Scientist: The target is the addiction module antidote protein HigA from Leptospira.

Target sequence: MKKIKTVKNPHPGDVLKYDFLEPLSISAYRLSKELGVSESLISQIIHGKKSISPDTAIRLARYFNMSPDFWLNYQRAFDLEELTKTKKSEYRKIKPVRKELALSKN

Starting binder sequence: SKKDIIIPAVILDGITYLGYILIRPGKLHRAVLVTEDGKFIHLEADDEQAKAIVEEAAKLAKVTVLEKEN

In silico complex, binder last:
């Protein structure tokens, strides 16, 4: 590839809406019927209100002919990035067991 | 009739593979690569770059094309 430009990982719902549903002219209602889930679930996902569950991830992958773990792995990567950014100081308070035990034993 | 096209392929090359590419005529295309350590890299690509991505993917796996219905 001659040119690579990266952006922050968007919410999985934005990827679904802007990179799949809109280009294919698939409504949230039609997607819900094709997947066998509620339209409310699809709406909550695309508006960033709800995560893609493993069950929904499998249904999406089947429908779009993708690897069954694509959406699940994307959701995991998004959550990891978001948490390590917003709660970094909280996680740093957790001390590794090896360091604390080693120092306390002479 | 110029249509947006999604190529949803997972292709393993040992390090990085294509999660999908969205081809948008007259616009920059969007591709998502997946690294071996599970990172997702979002790219914008011009026509030449998108062609190269699709050609490389096709060498490694069967490519499926999705497009809107008429």
């Amino acid at each position: 590839m001659k040119k690579i430009k990266t952006v922050k990982n968007p919410h999985p719902g934005d990827v679904l809406k802007y990179d799949f549903l809109e280009p294919l002219s698939i409504s949230a209602y039609r997607l819900s019927k094709e997947l066998g889930v509620s339209e409310s679930l699809i709406s909550q996902i695309i508006h960033g209100k709800k995560s893609i569950s493993p069950d929904t991830a499998i249904r999406l992958a089947r429908y779009f002919n993708m690897s069954p773990d694509f959406w699940l792995n994307y959701q995991r990567a998004f959550d990891l990035e978001e948490l390590t950014k917003t709660k970094k100081s909280e996680y740093r308070k957790i001390k590794p067991v090896r360091k604390e035990l080693a120092l306390s034993k002479n | 009739s110029k249509k947006d096209i999604i190529i949803p392929a997972v292709i393993l090359d040992g390090i990085t593979y294509l999660g999908y590419i969205l081809i948008r005529p007259g616009k920059l295309h969007r591709a998502v690569l997946v690294t071996e350590d599970g990172k997702f890299i979002h790219l914008e690509a011009d026509d030449e770059q998108a062609k190269a991505i699709v050609e490389e993917a096709a060498k490694l796996a069967k490519v499926t094309v999705l497009e809107k219905e008429n």

Every structure and outcome here is predicted, and nothing is measured.

The first mutant is V10H/Y20Q. Binder V10 grazes target S67, while binder Y20 lies against target V15, D19, F20, M66 and F70 and hydrogen-bonds to D19. Does the pair raise, lower or preserve predicted binding?

Colleague: It lowers it sharply, and no reliable binding arrangement emerges. Losing the well-packed tyrosine ring is the likely cause, though the two swaps aren't separated.

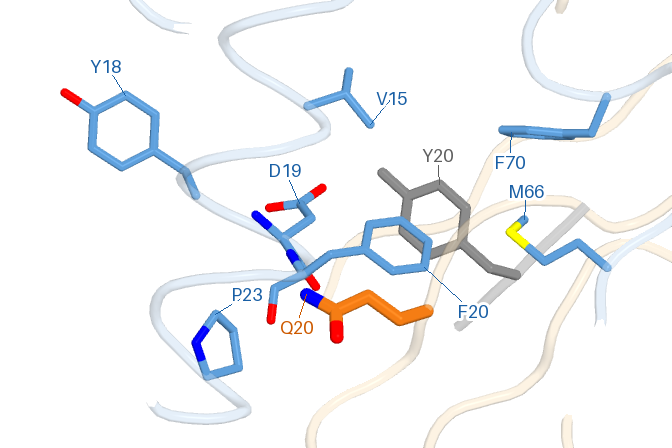
Y20Q overlaid on the starting pose, with the old side chain gray, the new one orange, and target residues including V15, D19, F20, M66 and F70 blue. These views use one predicted model apiece and draw its polar contacts as dashes; only those that persist from model to model count as bonds in the text.

Scientist: Binder F40, on strand 6, touches target F70, N73, Y74 and A77. What does F40L do to affinity?

Colleague: Predicted affinity rises greatly, making this the current lead. L40 meets target N9, Y74 and A77, while binder V32 and V34 gain contact with target F70. A smaller residue probably lets the neighboring strand settle closer.

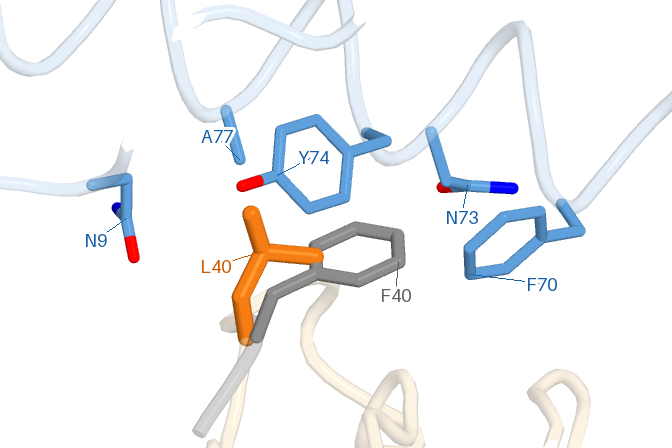
F40L beside target N9, F70, N73, Y74 and A77.

Scientist: In that lead, binder Y20 still contacts target V15, D19, F20 and F70. Would Y20R be worth keeping?

Colleague: No, predicted binding falls steeply, with no dependable placement on the target. Arginine could in principle pair with target D19, but it presumably cannot replace a ring among these hydrophobic neighbors.

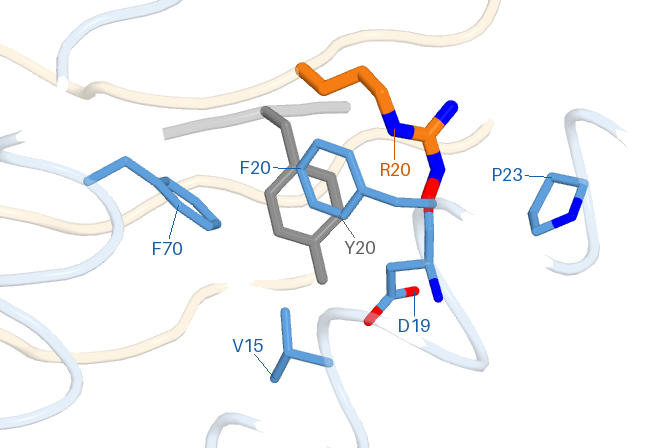
Y20R among target V15, D19, F20, P23 and F70.

Scientist: Binder G19 sits in a loop, just brushing target M66 and F70. Does G19Y improve complementarity?

Colleague: No, modelled binding is far worse, and the complex becomes uncertain. There may be no room for a ring, or the loop may need glycine's flexibility.

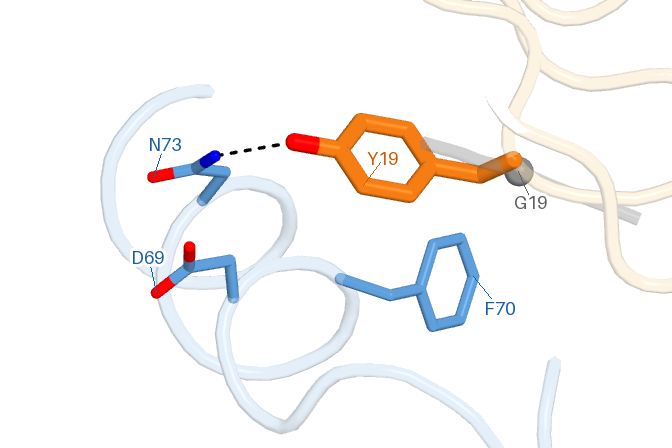
G19Y near target D69, F70 and N73.

Scientist: Binder E44 pairs backbones with target K2 and touches target I4, while binder Q49, on the helix, skims target M1 and K2. Would E44S/Q49V be a step backward?

Colleague: Yes, a large one in predicted binding, leaving no convincing docked structure. The hold on the target's N-terminal segment may loosen, but either swap could be responsible.

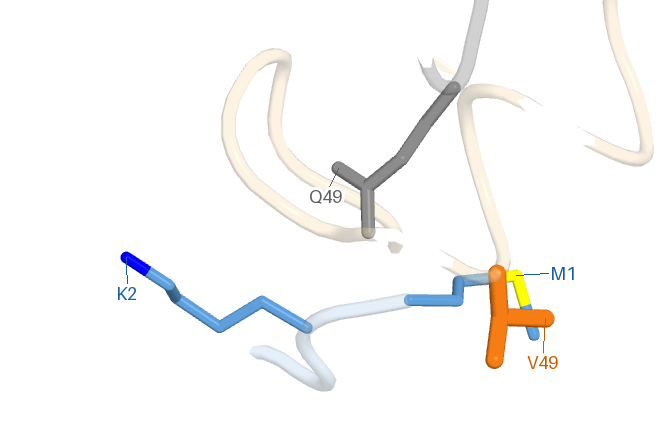
Q49V overlaid on the lead's pose, near target M1 and K2.

Scientist: Binder L22, on strand 4, rests against target D19 and P23. Does L22F raise, lower or preserve binding?

Colleague: It lowers computed binding drastically, and the binder's position is no longer clear. Phenylalanine is probably too bulky against this target helix.

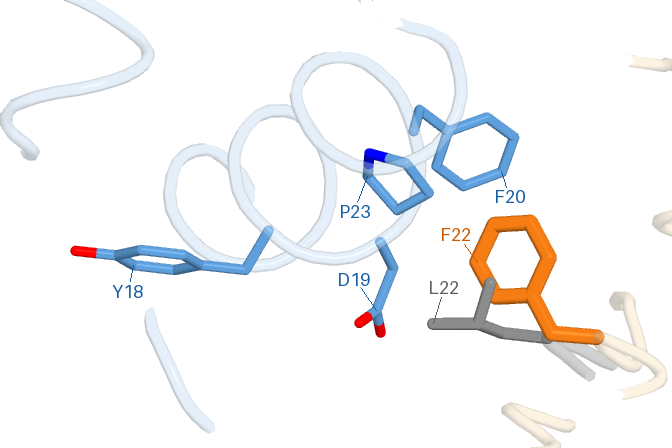
L22F beside target Y18, D19, F20 and P23.

Scientist: Binder I6, on strand 1, contacts target F20 and L24. What does I6N do to affinity?

Colleague: Expected affinity drops sharply, without a trustworthy complex. A polar amide likely pays to shed water here and finds no hydrogen-bond partner in those greasy side chains.

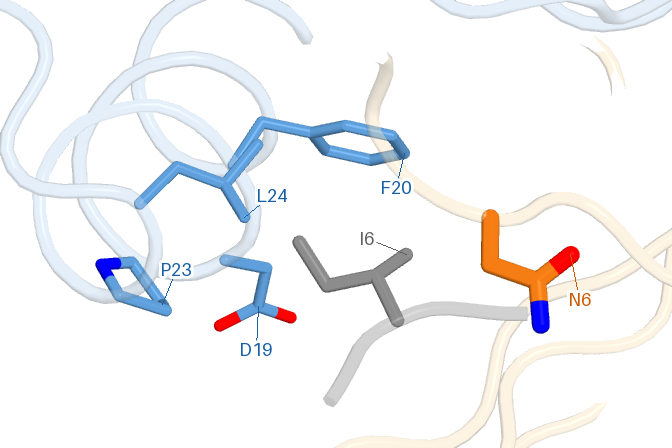
I6N overlaid on the lead's pose, near target D19, F20, P23 and L24.

Scientist: Binder L22 touches target D19 and P23, and binder L40 touches target N9, Y74 and A77. Would L22F/L40G be worth adopting?

Colleague: No, predicted binding is much poorer, and the docking is unresolved. L22F does that alone, so this says little about glycine at position 40.

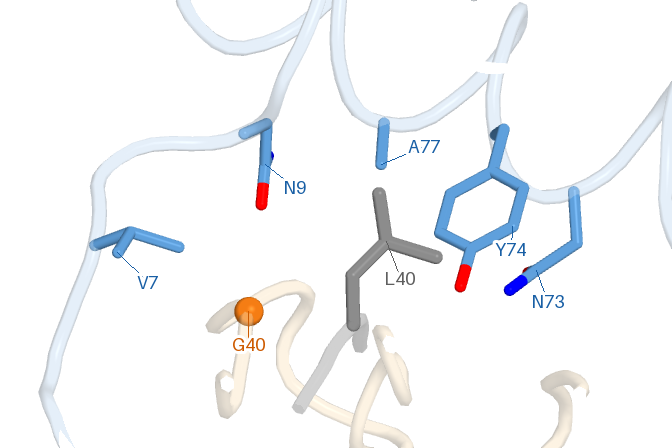
L40G with target V7, N9, N73, Y74 and A77.

Scientist: Binder D4, on strand 1, leans on target P23. Does D4F improve the fit?

Colleague: No, modelled binding worsens greatly. F4 reaches target D19, F20, P23 and L24, but binder I6 gives up target F20 and L24 for M66. The ring seems to gain its contacts by displacing a useful neighbor.

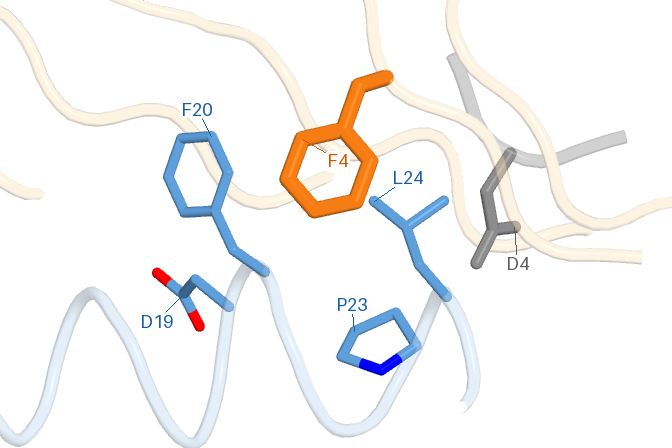
D4F, with the old binder overlaid on the new pose, beside target D19, F20, P23 and L24.

Scientist: Binder L66, on strand 7, nestles against target L24 and F64. Would L66Y be a step backward?

Colleague: Yes, predicted binding is far worse. Y66 keeps both contacts and adds hydrogen bonds to the backbone of target Y63, F64 and N65, although binder K68 loses target L24. These contacts don't explain so large a decline.

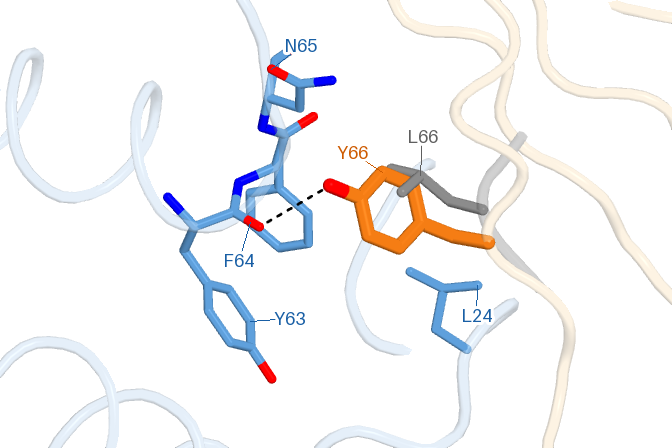
L66Y against target L24, Y63, F64 and N65.

Scientist: In the current lead, binder H42 on strand 6 pairs backbones with target I4, touches target P10 and Y74, and hydrogen-bonds to target N9. Does H42T raise, lower or preserve binding?

Colleague: It raises predicted binding, so F40L/H42T becomes the current lead. T42 pairs backbones with target V7, touches V7 and P10, and bonds to N9 through both backbone and side chain. Compact, strand-favoring threonine probably lines up better with this target loop.

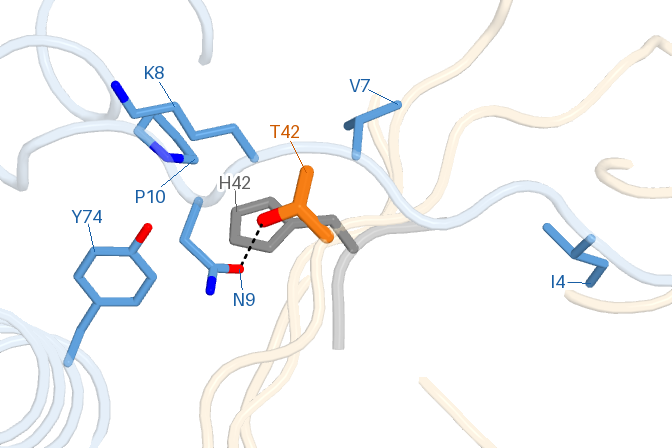
H42T alongside target I4, V7, N9, P10 and Y74.

Scientist: Binder L22 still meets target D19 and P23, and binder L66 meets target L24 and F64. What does L22V/L66F do to affinity?

Colleague: Computed affinity plunges, and no credible bound arrangement remains. Valine may reach too little, or phenylalanine may crowd its site; their effects can't be separated.

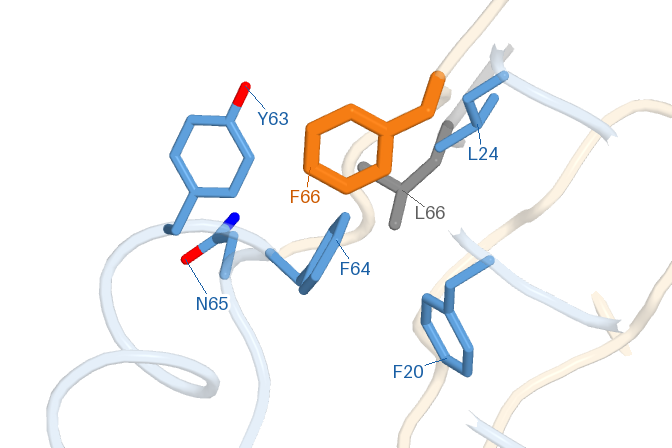
L66F near target F20, L24, Y63, F64 and N65.

Scientist: Binder D4 still touches target P23. Would D4E be worth keeping?

Colleague: No, predicted binding declines heavily. E4 finds no lasting target contact, binder Y20 loses target M66, and binder L40 loses a backbone hydrogen bond to target N9. A longer acid apparently suits this nonpolar patch poorly.

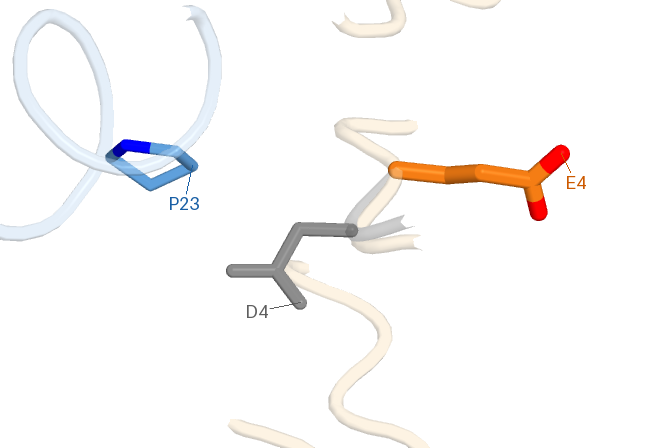
D4E beside target P23.

Scientist: Binder D4 contacts target P23, while binder L40 now lies against target N9, Y74, A77 and F78. Does D4V/L40A improve complementarity?

Colleague: Yes, modelled binding improves, and this mutant, retaining T42, becomes the current lead. V4 covers target F20 and L24, while binder I6 keeps F20 and trades L24 for target M66. A40 retains target Y74 and the backbone bond to N9. Valine plausibly adds hydrophobic contact without crowding, but neither swap can be credited alone.

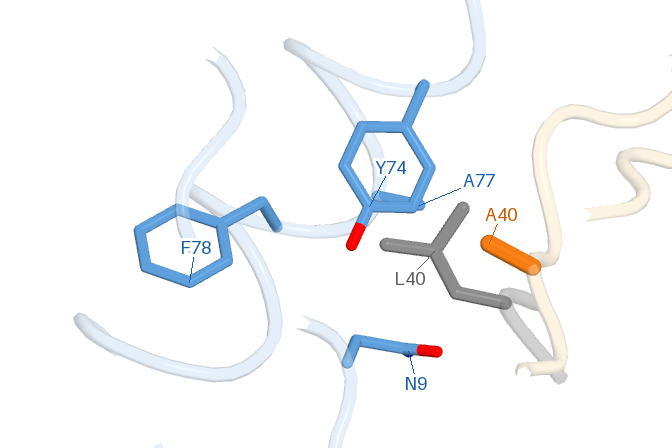
L40A facing target N9, Y74, A77 and F78.

Scientist: Binder K2 touches target P23, and binder G38, on strand 6, hardly reaches target N73, R76 and A77. Would K2M/G38A be a step backward?

Colleague: No, predicted binding more or less stands still, so the lead stays. M2 keeps the P23 contact, and A38 rests against N73, R76 and A77. These sites may be too peripheral to matter much.

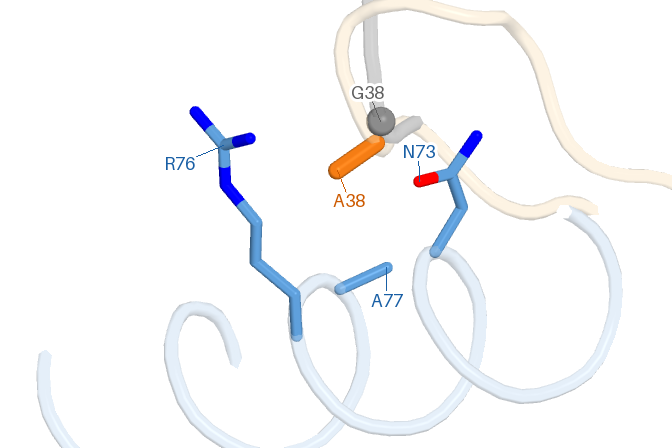
G38A beside target N73, R76 and A77.

Scientist: Binder R30, on strand 5, forms a salt bridge with target D19, and binder G38 again skims target N73, R76 and A77. Does R30Y/G38L raise, lower or preserve binding?

Colleague: It roughly preserves computed binding, and the lead is unchanged. Y30 meets target P10 and D19, while L38 meets target N73, R76, A77 and L80. The added packing may just offset losing the salt bridge and binder T35's backbone bond to target N73.

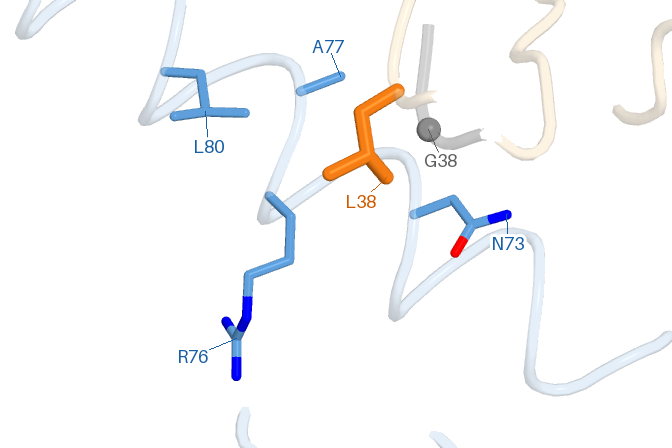
G38L against target N73, R76, A77 and L80.

Scientist: Binder T42 hydrogen-bonds with target V7 and N9 and touches P10. What does T42Q do to affinity?

Colleague: It lowers predicted affinity. Q42 keeps target P10 and a hydrogen bond to N9, but the backbone pairing with target V7 disappears, as does binder A40's bond to N9. The longer side chain likely holds the target loop away.

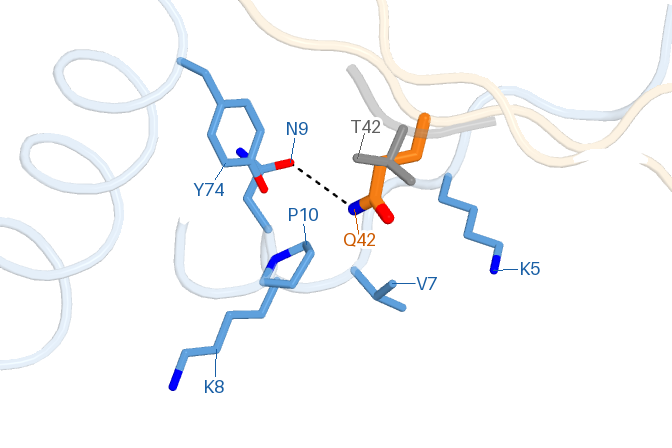
Q42 replacing threonine (T42Q) near target K5, V7, N9, P10 and Y74.

Scientist: Which design comes out best overall?

Colleague: The one carrying D4V/F40A/H42T relative to the start, with far better predicted binding and a confidently modelled interface.

Final sequence: SKKVIIIPAVILDGITYLGYILIRPGKLHRAVLVTEDGKAITLEADDEQAKAIVEEAAKLAKVTVLEKEN

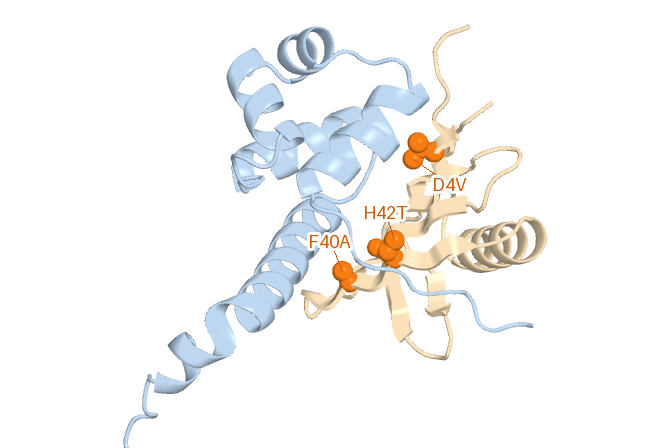
The final complex, with the target pale blue, the binder pale orange, and the side chains changed by D4V/F40A/H42T as orange spheres.

Scientist: What does this target want from a binder?

Colleague: The predictions favor tyrosine at binder position 20, packing among target V15, F20 and F70 while hydrogen-bonding to D19. Nearby they favor aliphatic side chains: binder V4, I6, L22 and L66, which together cover target F20, P23, L24, F64 and M66.

On strand 6, they favor threonine at 42, bonding to target V7 and N9, and leucine or alanine at 40, apparently leaving room for binder V32 and V34 against target F70 and Y74. Support for A40 and V4 comes only as a pair. Binder E44 and Q49, along the target's N-terminal segment, are best retained, while positions 2, 30 and 38 look more tolerant.

They disfavor aromatic rings at binder positions 4, 19, 22, 40 and 66, glutamate at 4, asparagine at 6, arginine at 20 and glutamine at 42. Extra contacts from a larger side chain are no guarantee of better predicted binding.